The target is the glutaredoxin domain of human thioredoxin reductase 3. Its binding site combines a short strand with neighbouring helices and loops, including an acidic tail.

Target sequence: RRHLVGLIERSRVVIFSKSYCPHSTRVKELFSSLGVECNVLELDQVDDGARVQEVLSEITNQKTVPNIFVNKVHVGGCDQTFQAYQSGLLQKLLQEDLAYD

Starting nanobody sequence: EVQLVESGGGLVQPGGSLTLSCAASGFISSRSSMAWYRQAPGKKRELVAGIVSGRITAYMDSVKGRFTISRDNAKNSVYLQMNSLRAEDTAVYYCATTLRELSISVFFNGENNLWGQGTLVTVSS

Every structure and binding outcome here is computed, and none is measured. Numbering runs sequentially along each chain, and "position" always refers to the binder.

At the outset, the binder's CDR3 pairs its backbone with target H74, CDR2 rests against target L89, L93, E96 and L98, and CDR1 reaches target D101. Each candidate modifies the working design, the best so far.

## Position 59

In CDR2, Y59 makes no steady target contact. Should Y to S at position 59 be considered a gain-of-binding substitution? Yes, it gains predicted binding and enters the working design. Serine only grazes target S87, so the contacts do not explain the gain.

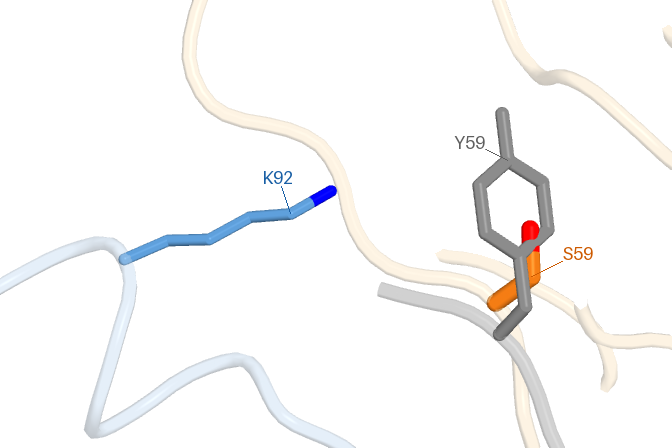
Y to S at position 59 near target K92, with the old side chain gray, the new orange and the target blue. In every panel, a dashed line is a polar contact in that particular model; some don't hold up in repeat predictions, and the text doesn't count them.

## Position 105

In CDR3, S105 brushes target H74, V75, G76 and Q80. Is this binder improved by S to A at position 105? It appears not; predicted binding hardly changes, and serine stays. Alanine forms a backbone hydrogen bond with target H74, and the hydroxyl seems dispensable.

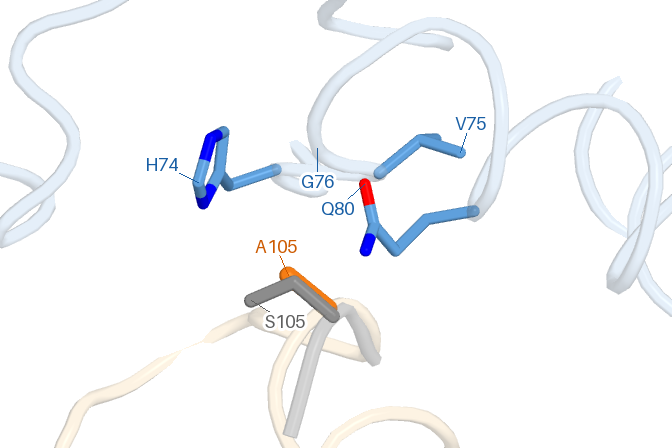
S to A at position 105, with target H74, V75, G76 and Q80.

## Position 104

CDR3's I104 lies against target V73, V75, L89 and L93 and pairs with the H74 backbone. Is I to V at position 104 an improvement over the working design? No, it is predicted to be on par and is set aside. Valine keeps only the L89 contact, but new salt bridges from binder R55 to target D97 and D101 may compensate.

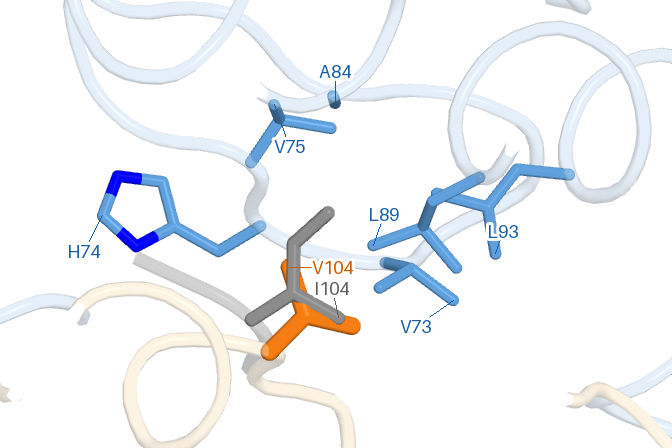
I to V at position 104, with target V73, V75, L89 and L93.

## Positions 104 and 106

Binder I104 occupies that hydrophobic patch, while nearby V106 has no steady partner. What do I to V at position 104 and V to Y at position 106 do to binding? They have no appreciable predicted effect, and neither is kept. Valine loses only target L93, and tyrosine skims target T60 and N61, probably too lightly to matter.

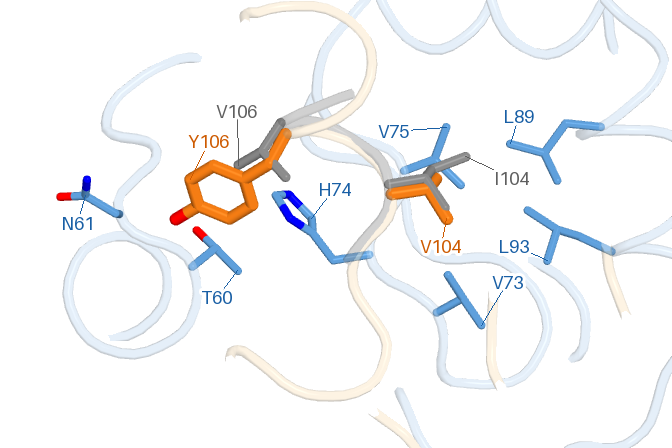
I to V at position 104 and V to Y at position 106, with target T60, N61, V73 and L89.

## Positions 54 and 104

CDR2's G54 has no steady contact, and binder I104 still fills its patch. How does a candidate with G to R at position 54 and I to V at position 104 fare? It fares slightly better in prediction, and both are carried forward. Arginine forms a salt bridge with target D101, while valine again loses only L93. Since valine alone is neutral, the positive charge near the acidic tail probably supplies the gain.

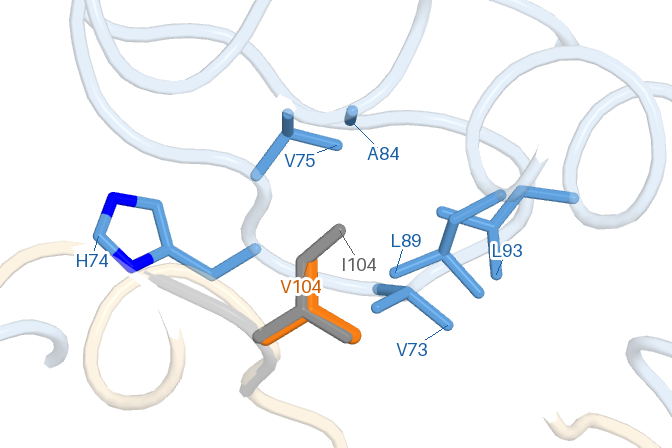
I to V at position 104, with target V73, H74, V75 and L89.

## Position 53

CDR2's S53 now rests against target D101. Is binding lost with S to D at position 53? Yes, predicted binding declines slightly, so serine stays. Aspartate brings a second negative charge close to D101, and repulsion is the likely cost.

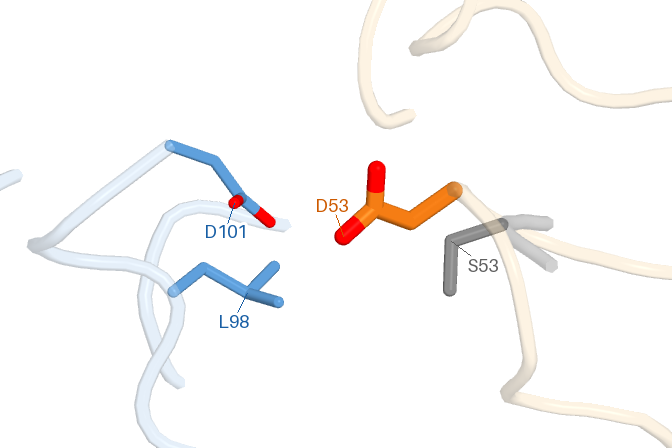
S to D at position 53, with target L98 and D101.

## Positions 58 and 103

CDR2's A58 contacts target L89, and CDR3's S103 grazes target V73 and H74. Should A to Y at position 58 with S to L at position 103 count as a gain? No, this candidate loses predicted binding and is dropped. Tyrosine meets L89 and leucine meets H74, but CDR2 loses contacts with target L98 and D101, including the R54 salt bridge. Added bulk at either position may shift the binder.

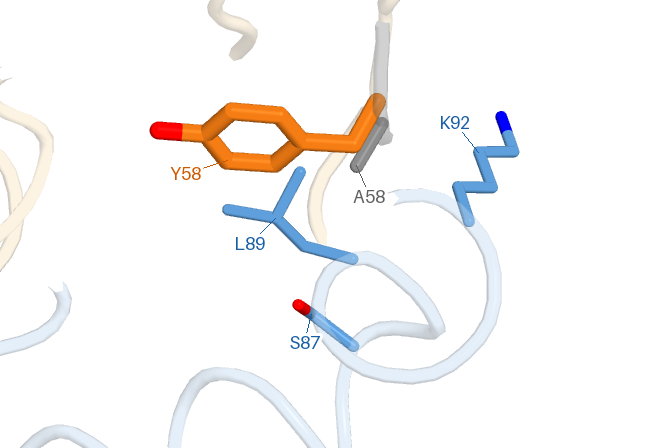
A to Y at position 58, with target S87, L89 and K92.

## Positions 53 and 106

Binder S53 touches target D101, while binder V106 remains unengaged. Is the binder improved by S to L at position 53 and V to Y at position 106? It appears so; predicted binding rises slightly, and both are kept. Leucine brushes target L98 and tyrosine brushes target T60 and N61. Binder T57 gains a hydrogen bond to target K92, while binder R54 loses its salt bridge. Several small gains may outweigh that loss.

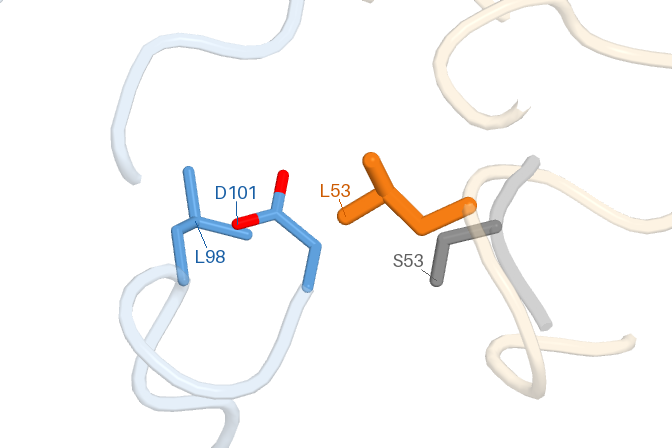
S to L at position 53, with target L98 and D101.

## Positions 58 and 100

Binder A58 sits on target L89, and CDR3's R100 hydrogen-bonds to the backbone of target I59. Is A to V at position 58 with R to L at position 100 an improvement? Yes, a predicted improvement, and it becomes the working design. Valine retains L89, leucine lightly touches target I59, T60 and N61, and binder S103 gains a hydrogen bond to target H74. A better hydrophobic fit is plausible, though neither substitution can be credited alone.

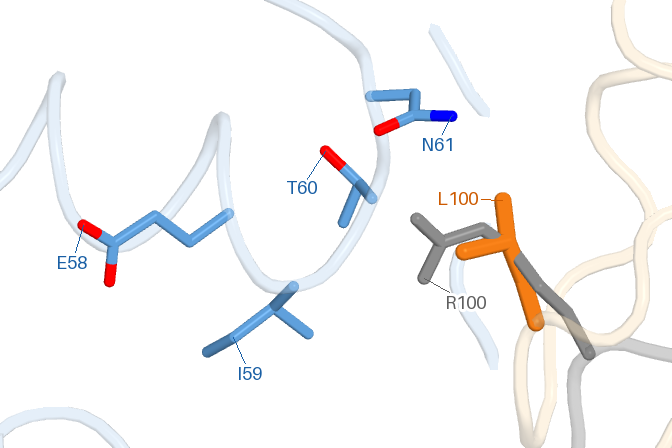
R to L at position 100, with target I59, T60 and N61.

## Positions 31 and 104

CDR1's R31 now lacks a steady contact, while binder V104 meets target V73, L89 and the H74 backbone. What does R to N at position 31 with V to S at position 104 do to binding? It impairs predicted binding and is discarded. Asparagine grazes target D101, and serine hydrogen-bonds to H74 but leaves V73 and L89. Uncovering that hydrophobic patch may be the cost, although the substitutions are not tested separately.

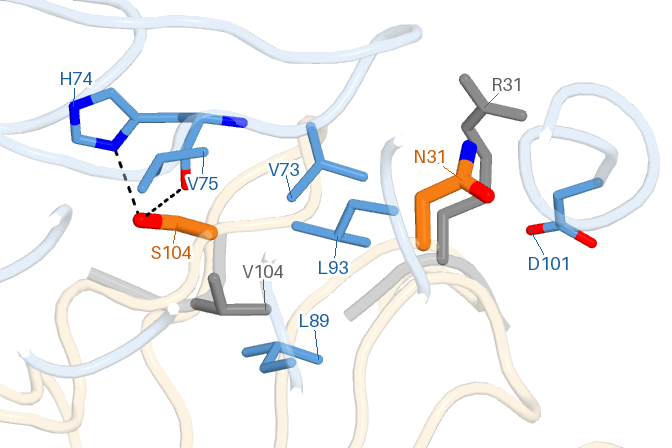
R to N at position 31 and V to S at position 104, with target V73, H74, L89 and D101.

## Positions 59 and 105

Binder S59 now has no steady partner, and S105 skims target Q62, H74 to G76, and Q80. How does S to Y at position 59 with S to A at position 105 fare? It fares about equally in prediction and is not adopted. Tyrosine finds no partner, and alanine keeps most of the light contacts. The earlier advantage of S59 may depend on context.

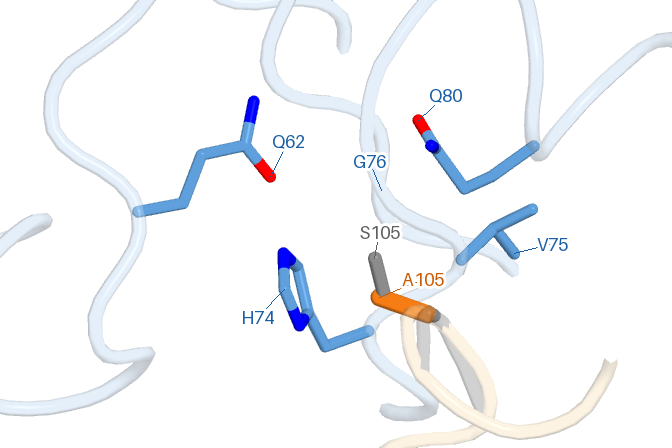
S to A at position 105, with target Q62, H74 and Q80.

## Positions 56 and 57

In CDR2, I56 lies against target L93 and E96, and the T57 backbone hydrogen-bonds to target K92. Is binding lost with I to R at position 56 and T to Q at position 57? Yes, predicted binding falls sharply, and both are rejected. The binder cannot be placed reliably, so its new contacts are unknown. Losing a hydrophobic anchor on the helix is one possible cause.

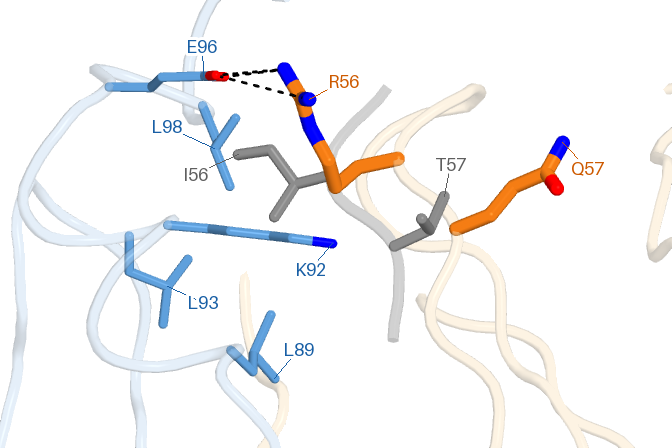
I to R at position 56 and T to Q at position 57, with target K92, L93 and E96.

## Position 105 revisited

Binder S105 still only brushes the target strand and its surroundings. Should S to A at position 105, alone in this newer background, be considered a gain? No, the predicted effect is neutral, and serine stays. Alanine contacts target H74 and pairs with its backbone, but lost binder contacts with target V73, L89 and L93 may offset this.

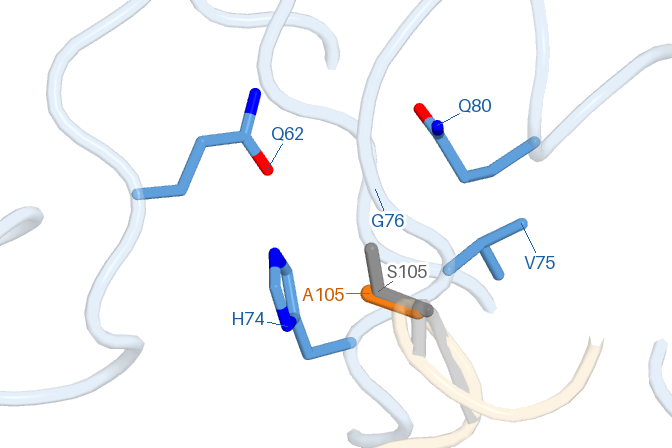
S to A at position 105, with target H74, V75 and G76.

## Positions 59 and 106

Binder S59 is unengaged, while Y106 now hydrogen-bonds to the backbone of target T60 and N61. Is the binder improved by S to Y at position 59 and Y to A at position 106? It appears not; predicted binding is much the same, and the working design stands. Neither new residue makes steady contact, suggesting that those hydrogen bonds contribute little.

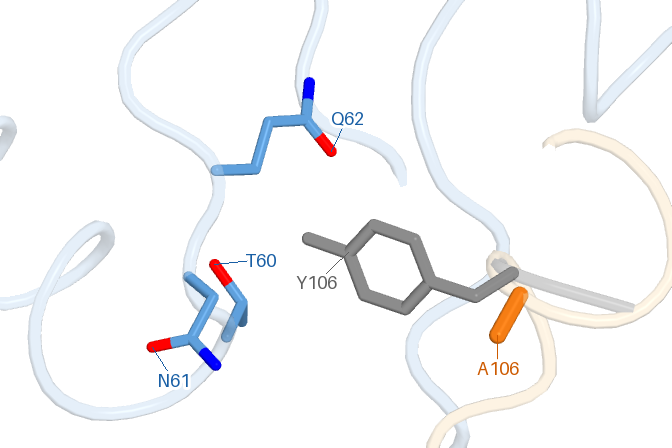
Y to A at position 106, with target T60, N61 and Q62.

## Positions 103 and 107

In CDR3, S103 touches and hydrogen-bonds to target H74, and F107 rests on target L89. Is S to E at position 103 with F to Y at position 107 an improvement? No, it is a large predicted step backward and is dropped. No trustworthy arrangement emerges to explain why. Burying a charge beside the strand, or a hydroxyl against leucine, could be costly.

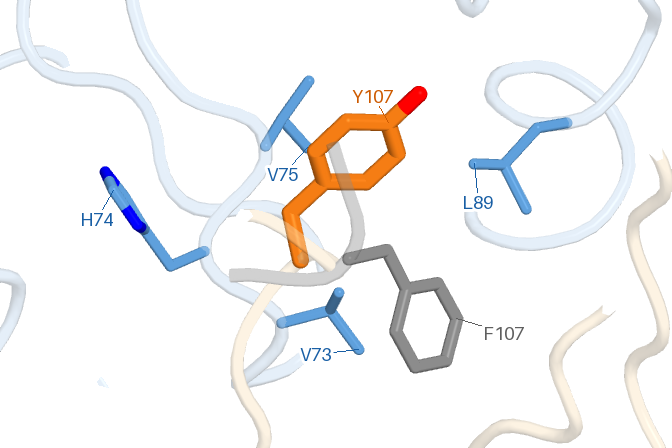
F to Y at position 107, with the old binder laid onto the new pose, near target V73, H74, V75 and L89.

## Position 109

CDR3's N109 just reaches target Q80. What does N to D at position 109 do to binding? It has essentially no predicted effect, so asparagine stays. Aspartate touches Q80 just as lightly, suggesting a tolerant edge of the interface.

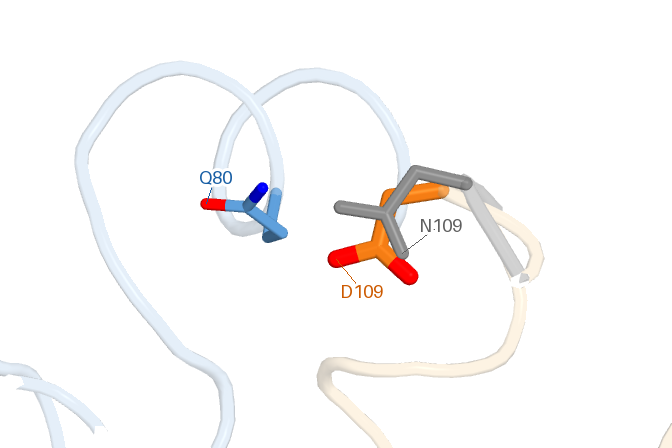
N to D at position 109, with target Q80.

## What the predictions favor

The best design is the candidate that adds V58 and L100 to the earlier L53, R54, S59, V104 and Y106. Its predicted binding is far better than the starting design's, with moderate confidence in the modelled interface.

Final sequence: EVQLVESGGGLVQPGGSLTLSCAASGFISSRSSMAWYRQAPGKKRELVAGIVLRRITVSMDSVKGRFTISRDNAKNSVYLQMNSLRAEDTAVYYCATTLLELSVSYFFNGENNLWGQGTLVTVSS

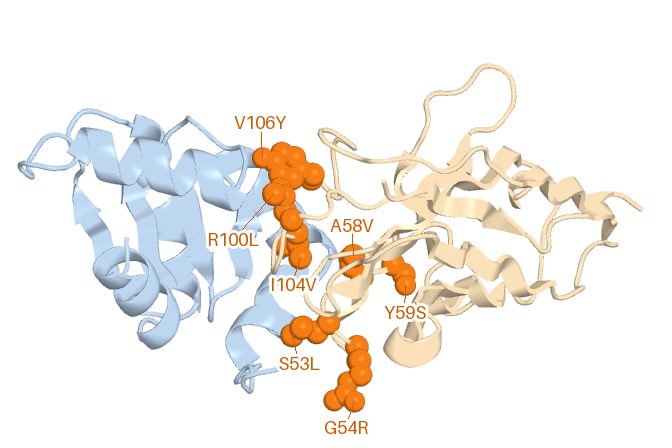
The final complex, with the target pale blue, the binder pale orange and the substituted side chains as orange spheres.

The predictions favor a CDR3 that pairs with the target H74 backbone through positions 102 and 104, with aliphatic side chains there covering target V73 and a small polar serine between them. Binder V58, V104, F107 and F108 surround target L89 with hydrophobic groups. In CDR2, nonpolar I56 and L53 meet target L93 and L98, the T57 backbone holds target K92, and positive R55 pairs with target E96. Positions 105, 106 and 109 tolerate the substitutions tried.

The predictions slightly disfavor an acid at position 53. From paired substitutions only, they also caution against bulk at 58 and 103, a polar residue at 104, and especially R56 with Q57 or E103 with Y107.